Target, a sulfotransferase family protein from Roseobacteraceae: MFLSDEFVYVDLNKTGSVSVLNWLHALEFPPRQVTHHLKPDEAIASSGILKFATIRNPWDYYLSLWSYGVKRKRKSGPYLALTRFRPLKSRGYTQNPFRAVCGFVPALLAAARQDWTANLHLYADPNNPDAFRTWLRKVMDPKLAPLLSGAYYSSRLHSHSGLYSYRFCNLYCAGSKTLHSGHLRDPQSLAEWAEENCYIDRFLHTESLAADFRSVMIDHRLARAETLDTVIGAGKPMNASRSAAAKRSDFYDMETRQLVADRESLIINRFGYEFMEE

Starting minibinder: MEIKVDIKPGEDGALIVVELDNPEIILSIPFPLDVEIKGDKVKAVAPPNEEEMEITMTKEEYDDDEKFKEKMKEAGLEFLRNHPLYKKYFQ

The predicted pose of the binder on its target:
């Protein structure tokens, strides 16, 4: 998050958070706290200050997540989960160490099922749709959840929802105890709970990030249009949106398109995202 | 200006937390620890988004919790001091 006196920006990876943070710093908002990929305290979340966040088309989110792993290797959480067994010390730093211990045996069992050499090859070529689809089937497999995130596994959301929906709920919703209770057993229960518990006032879509940021800053009287035009620059051309749609069509097949549709239904339905081919 | 550096638990990993007192600012980096072992050396990577923080330590330093924590705190502070967005708060 980027916490200032008048607002909080809650950052989720692969949704354009680097651009938003750069713009907030360039606008010279005084930070009170900057903590990447962490939600604010409940007092701030329930307060009257503006809370805004970023969101992305789920089909593009997974393309970005995989492409980042191809490009940056060890900097990707899913890359780490698929290419090596991580030591227990990293799990000893959770806010709930009891959940970390409970996830240990499932993580060992999941690790024993992995072909690490084959998994490394999934990250060899950024222009390989078959590698992406194989990777996506692994990341969407509920049996991989203990390797991806102990907290995601402990929530039991992995039985019906993907990692992106989990990250959305974990960052953008109040009620962490309920989220990690295992009582949200299906997509409908999750959607109802998320509707009640989402504390975000404004969402910026990665697909229109500059325009949405400009709109939020003006609507809430946080910056002037002239200053925003200088900091953000000119608006993006329509070609960027069509390029993303073309990439979705090249990399997804019907099975993997539907896999994301099913497991990311929370975000797809809430924001009206579509898999659009052109 | 006083600078306090600590490691705190997070939801899916650790937080390197840097607290400044004038003005009061909390800067932190959540990191899932990635480890690559090369002989008697350990390479840890903490990826705050599309950026690298790379830490080299001995296997002995990695295995000792206090030595490991000191290495991580040192690296996190160095990263923030040199970061284009955050270095201005250390002046």
């Amino acid at each position: 998050m980027f916490l200032s006196d008048e607002f909080v920006y809650v950052d989720l990876n692969k949704t354009g958070s680097v651009s938003v943070l750069n713009w907030l710093h360039a606008l010279e908002f005084p930070p009170r706290q900057v903590t990447h990929h962490l939600k604010p305290d409940e007092a701030i979340a329930s307060s009257g200050i503006l809370k805004f966040a970023t969101i992305r088309n789920p089909w593009d989110y997974y393309l970005s997540l995989w492409s980042y792993g191809v490009k940056r290797k060890r900097k990707s959480g899913p890359y780490l989960a698929l290419t090596r067994f991580r030591p227990l010390k990293s799990r000893g730093y959770t806010q709930n160490p009891f959940r970390a211990v409970c996830g240990f045996v499932p993580a060992l069992l999941a690790a024993a099922r992995q072909d690490w050499t084959a998994n490394l090859h999934l990250y060899a070529d950024p222009n390989n749709p078959d590698a992406f689809r194989t990777w996506l089937r692994k990341v969407m497999d509920p049996k991989l959840a203990p390797l991806l995130s102990g907290a995601y596994y402990s929530s039991r959301l992995h039985s019906h929802s993907g990692l992106y929906s989990y990250r959305f709920c974990n960052l953008y919703c109040a009620g962490s105890k309920t989220l990690h209770s295992g009582h949200l057993r299906d997509p409908q229960s999750l959607a109802e709970w998320a509707e009640e518990n989402c504390y975000i006032d404004r969402f910026l879509h990665t697909e229109s990030l500059a325009a949405d940021f400009r709109s939020v800053m003006i609507d809430h009287r946080l910056a002037r249009a002239e200053t925003l035009d200088t900091v953000i620059g000119a608006g993006k051309p329509m070609n960027a949106s069509r390029s993303a749609a073309a990439k979705r069509s090249d990399f997804y097949d019907m099975e993997t398109r539907q896999l994301v549709a099913d497991r990311e239904s929370l975000i797809i339905n809430r924001f009206g995202y579509e898999f659009m081919e052109e | 200006m006083e600078i306090k550096v600590d490691i705190k638990p997070g939801e899916d990993g650790a937080l390197i937390v840097v607290e400044l007192d004038n003005p009061e600012i909390i800067l932190s980096i959540p990191f899932p620890l990635d480890v690559e072992i090369k002989g008697d050396k350990v390479k840890a990577v903490a990826p705050p988004n599309e950026e690298e923080m790379e830490i080299t330590m001995t296997k002995e330093e990695y295995d000792d919790d206090e030595k490991f924590k000191e290495k991580m705190k040192e690296a996190g502070l160095e990263f923030l001091r040199n970061h284009p967005l955050y270095k201005k708060y250390f002046q």

All structures and binding effects here are model predictions, so experiments might show something different.

## Variant 1

Problem: Binder loop residue N49 only grazes target V18 and H36. How does the N49D variant bind compared with the starting design?

Solution: It is predicted to bind about as well. D49 packs against target Y68 and makes a backbone hydrogen bond with it, but binder E50 loses its own packing there, so the changes may cancel. The mutation is dropped.

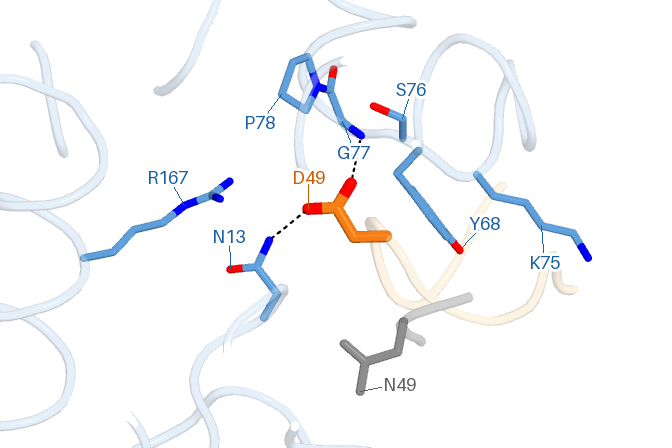
N49D near target Y68 and K75, with the old binder laid onto the new pose (old side chain gray, new orange, target residues blue). The close-ups each come from a single predicted structure, whose polar contacts are dashed; the text counts only contacts that most of the models share.

## Variant 2

Problem: Binder strand residue L27 packs against target V34. Loop residue E50 forms a salt bridge with target K14 and contacts Y68 and R72. After L27Y and E50N, how well is the binder expected to bind?

Solution: Probably about as well as before. Y27 still meets target V34, while N50 gives up the salt bridge, suggesting that this charge pair is dispensable. Neither mutation is kept.

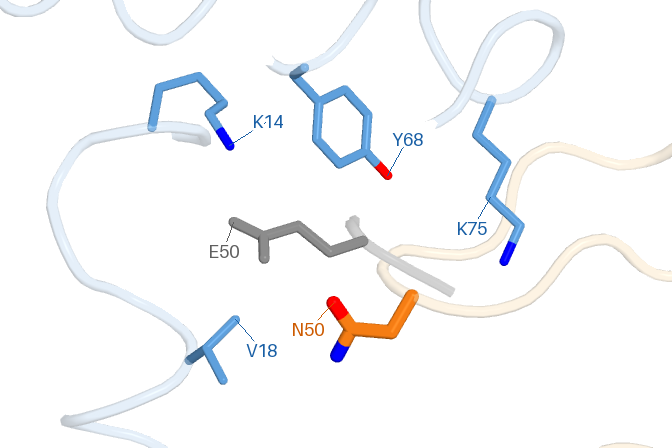
E50N beside target K14, V18, Y68 and K75.

## Variant 3

Problem: Binder P23, in a strand, and I29, in a loop, have no steady target contacts. Do P23L and I29N together increase binding, decrease it or leave it unchanged?

Solution: Predicted binding increases, and this becomes the best design so far. L23 packs against target P31 and R32, while N29 makes no steady contact. The pose shifts: binder E24 and I26 now pair with the target's R32–V34 strand, and S28 loses its backbone bond there. Leucine offers a nonpolar surface and the backbone NH that proline lacks, which may favor this pairing, though its effect is not separated from that of I29N.

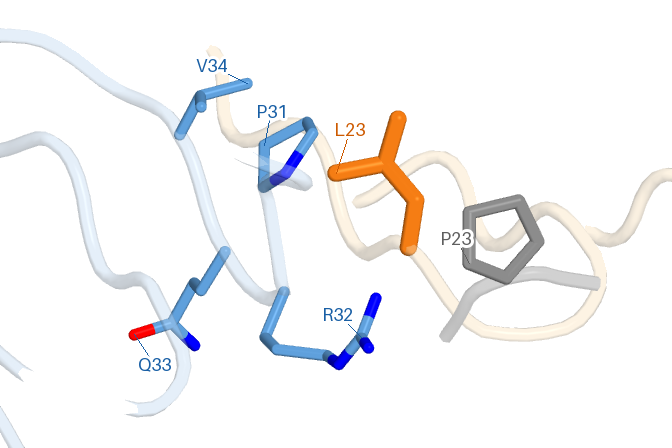
P23L beside target P31 through V34, with the old binder laid onto the new pose.

## Variant 4

Problem: Binder L23 rests against target P31 and R32, while helix residue D65 has no steady contact. Rate L23G with D65R as a modification to binding.

Solution: Very harmful, by prediction, and both are discarded. No reliable bound arrangement emerges, so there are no new contacts to interpret. Glycine removes the leucine's packing and may loosen the strand, but the charge reversal could also contribute.

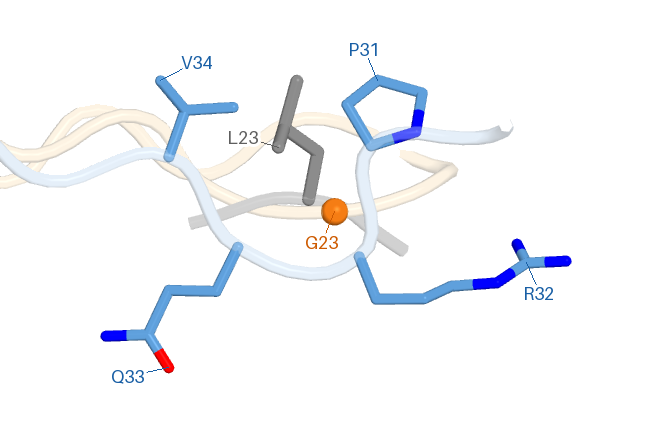
L23G with target P31, R32, Q33 and V34.

## Variant 5

Problem: Binder L23 contacts target P31 and R32, and loop residue E51 only brushes target H36 and K75. Is the L23G, E51D variant predicted to bind more weakly or more strongly than the best design so far?

Solution: Far more weakly, according to the prediction, and it is rejected. Again the binder finds no convincing placement. L23G is common to both setbacks, making it the likely cause. Since the original proline docked without steady contact here, glycine's flexibility may matter beyond the lost packing.

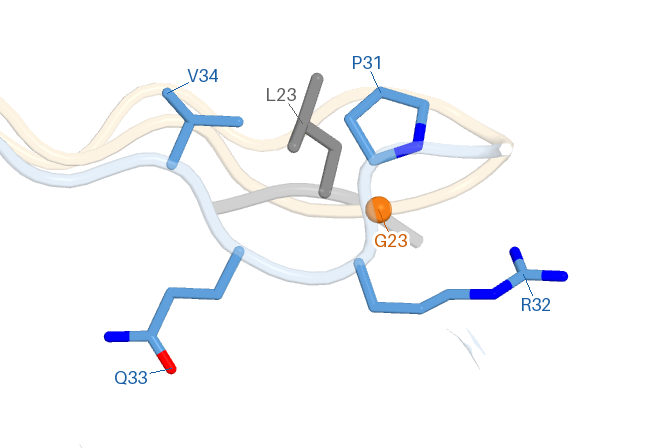
L23G, from the variant also carrying E51D, near target P31 and R32.

## Variant 6

Problem: Binder loop residue D12 hydrogen-bonds to target N170. Is D12R harmful or helpful?

Solution: Neither, according to the prediction, so D12 stays. R12 finds no steady partner, which suggests that the lost hydrogen bond contributes little.

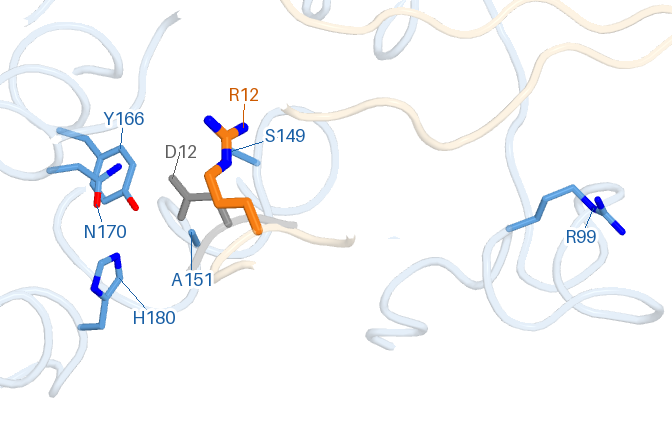
D12R near target R99, S149 and N170.

## Variant 7

Problem: Binder strand residue V45 packs against target R74. How does the V45L variant bind compared with the best design so far?

Solution: It is expected to bind much the same, and is not adopted. L45 also lies against target R74, while binder D34 loses its packing there. Either nonpolar side chain seems adequate.

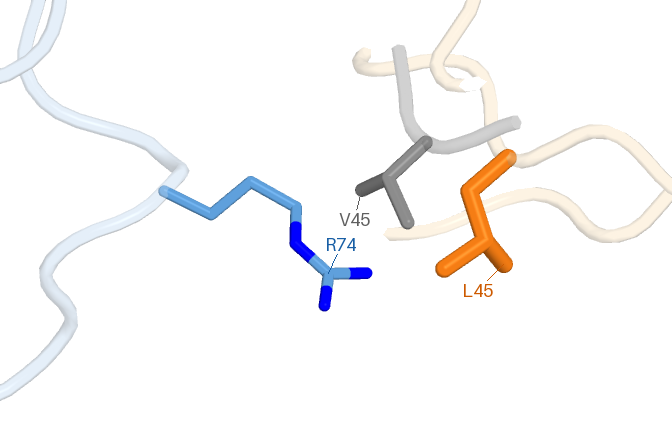
V45L beside target R74.

## Variant 8

Problem: Binder loop residue E11 hydrogen-bonds to target R99 and S176, and helix residue Y86 packs against target V34. After E11R and Y86A, how well is the binder expected to bind?

Solution: Probably far less well, so neither is kept. R11 contacts target H180 instead. A86 loses touch with the target, and neighboring binder L85 leaves target H25. Removing the ring may undermine this patch, though placing a positive charge near target R99 could also hurt.

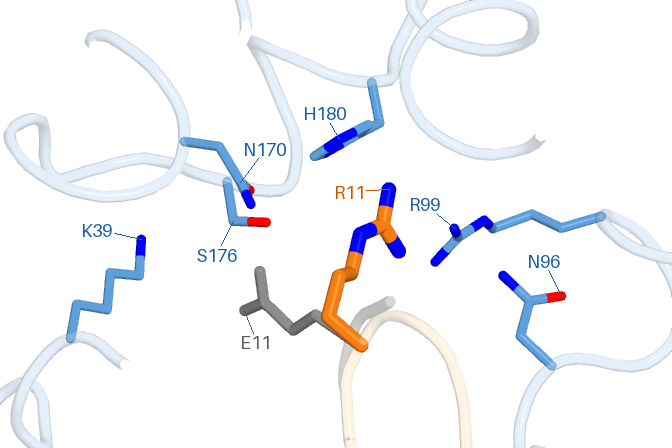
E11R among target R99, S176 and H180.

## Variant 9

Problem: Binder loop residue N22 lightly touches target P31 and R32, while Y86 rests on target V34. Classify binding after N22D and Y86M as increased, decreased or unchanged.

Solution: Greatly decreased in the prediction, and both are discarded. D22 gains a salt bridge with target R32 and M86 still reaches V34, yet binder L85 again leaves target H25. Both Y86 replacements share this loss, hinting that the tyrosine helps seat this region, although neither is tested alone.

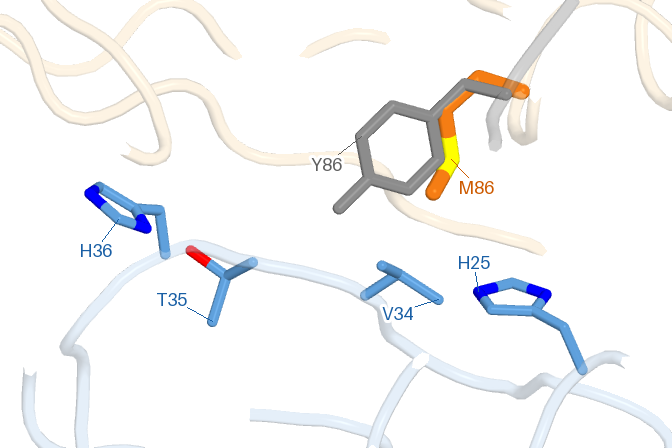
Y86M near target H25, V34 and H36.

## Variant 10

Problem: Binder strand residue E24 pairs through its backbone with target R32 and V34 and hydrogen-bonds to Q33. Rate the effect of E24M on predicted binding.

Solution: Neutral, most likely, and E24 remains. M24 preserves the backbone bonds and packs against target Q33. The pairing appears to matter more than the side chain's hydrogen bond.

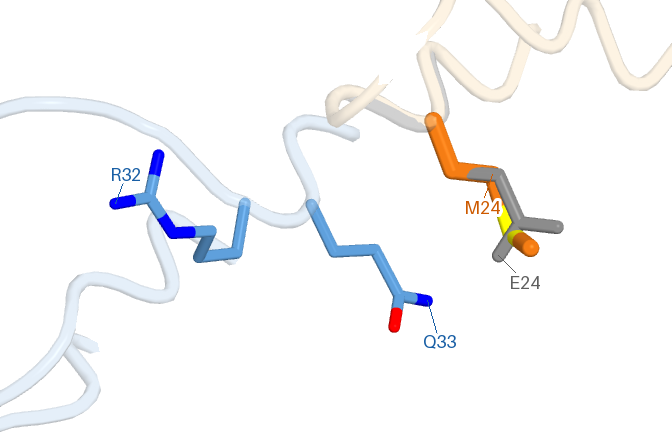
E24M beside target R32 and Q33.

## Variant 11

Problem: Binder loop residue P47 just brushes target R74 and K75. Would P47L make predicted binding weaker or stronger?

Solution: Stronger, most likely, and it joins the best design so far. L47 packs against both residues, and binder L33 gains contact with target R74 and L80, although a few contacts elsewhere disappear. Arginine and lysine carry their charges on long hydrocarbon stems, which leucine probably covers better than proline does.

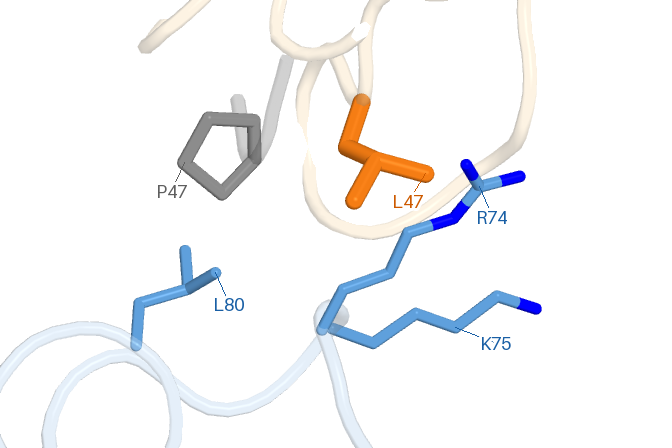
P47L near target R74, K75 and L80.

## Variant 12

Problem: Binder loop residue D12 now only grazes target K89. Is D12A harmful or helpful?

Solution: Neither is predicted, and it is not retained. A12 skims target R99, while binder E11 regains hydrogen bonds to target R99 and S176. As with D12R, this loop's polar contacts seem to count for little.

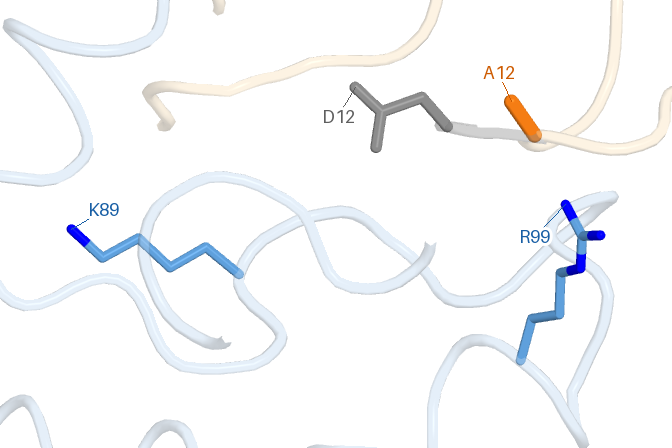
D12A with target K89 and R99.

## Variant 13

Problem: Binder loop residue E50 now packs against target Y68 and hydrogen-bonds to it. How does the E50T variant bind compared with the best design so far?

Solution: Its predicted binding is similar, and E50 stays. T50 makes only glancing contact with target Y68 and K75. Together with the E50N variant, this suggests that glutamate is optional here.

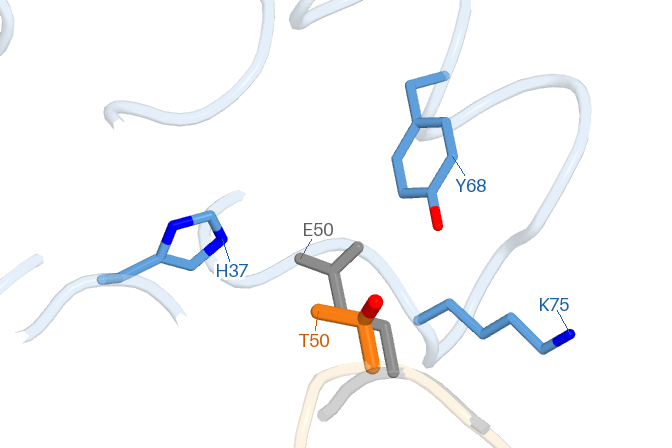
E50T near target H37, Y68 and K75.

## Variant 14

Problem: Binder loop residue F31 packs against target Y93, and helix residue Y89 against target P31. After F31Y and Y89F, how well is the binder expected to bind?

Solution: Probably about as well as before, and neither is carried forward. Y31 moves to target R91 and G92, while F89 stays on P31. Both positions keep an aromatic ring, and the hydroxyls seem unimportant.

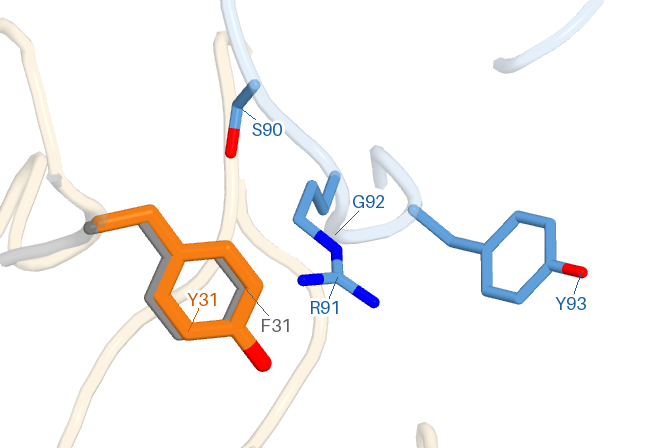
F31Y beside target S90, R91, G92 and Y93.

## Variant 15

Problem: Binder strand residue E24 bonds with target R32, Q33 and V34, while helix residue Y89 rests on target P31. Do E24F and Y89V increase binding, decrease it or leave it unchanged?

Solution: Predicted binding decreases, so both are dropped. F24 keeps the backbone pairing and packs against target Q33, much as the tolerated methionine did, but V89 makes no steady contact. The missing ring at position 89 is the likelier cause, though E24F cannot be excluded.

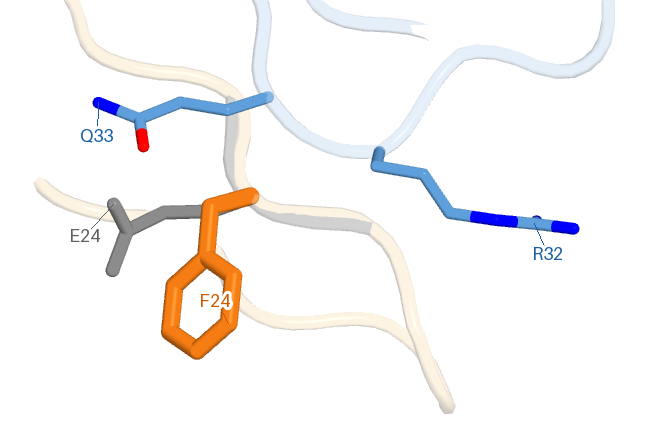
E24F beside target R32 and Q33.

## What the predictions favor

The best design overall carries P23L, I29N and P47L, and is predicted to bind far better than the start: MEIKVDIKPGEDGALIVVELDNLEIILSNPFPLDVEIKGDKVKAVALPNEEEMEITMTKEEYDDDEKFKEKMKEAGLEFLRNHPLYKKYFQ

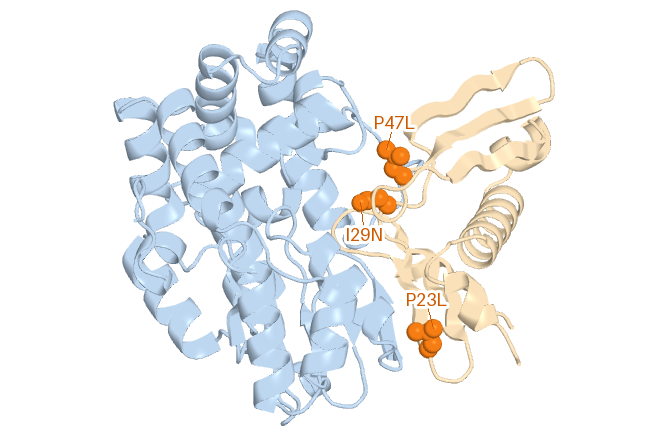
The final complex, with the target pale blue, the binder pale orange and side chains that differ from the start as orange spheres.

The predictions favor backbone pairing of binder positions 24 and 26 with the target's R32–V34 strand, flanked by leucine at 23 against target P31 and R32. They also favor leucine at 47 along target R74 and K75, where binder L33 adds packing and D34 and E52 supply negative charge. Aromatic side chains appear useful at binder 86, against target H25 and V34, and at 89, against target P31. Binder P9, A14 and F31 cover target Y93.

Binder positions 12 and 50 tolerate the replacements tried, and 24 accepts methionine. The changes to avoid, judging from paired mutations, are glycine at 23 and loss of the ring at 86 or 89.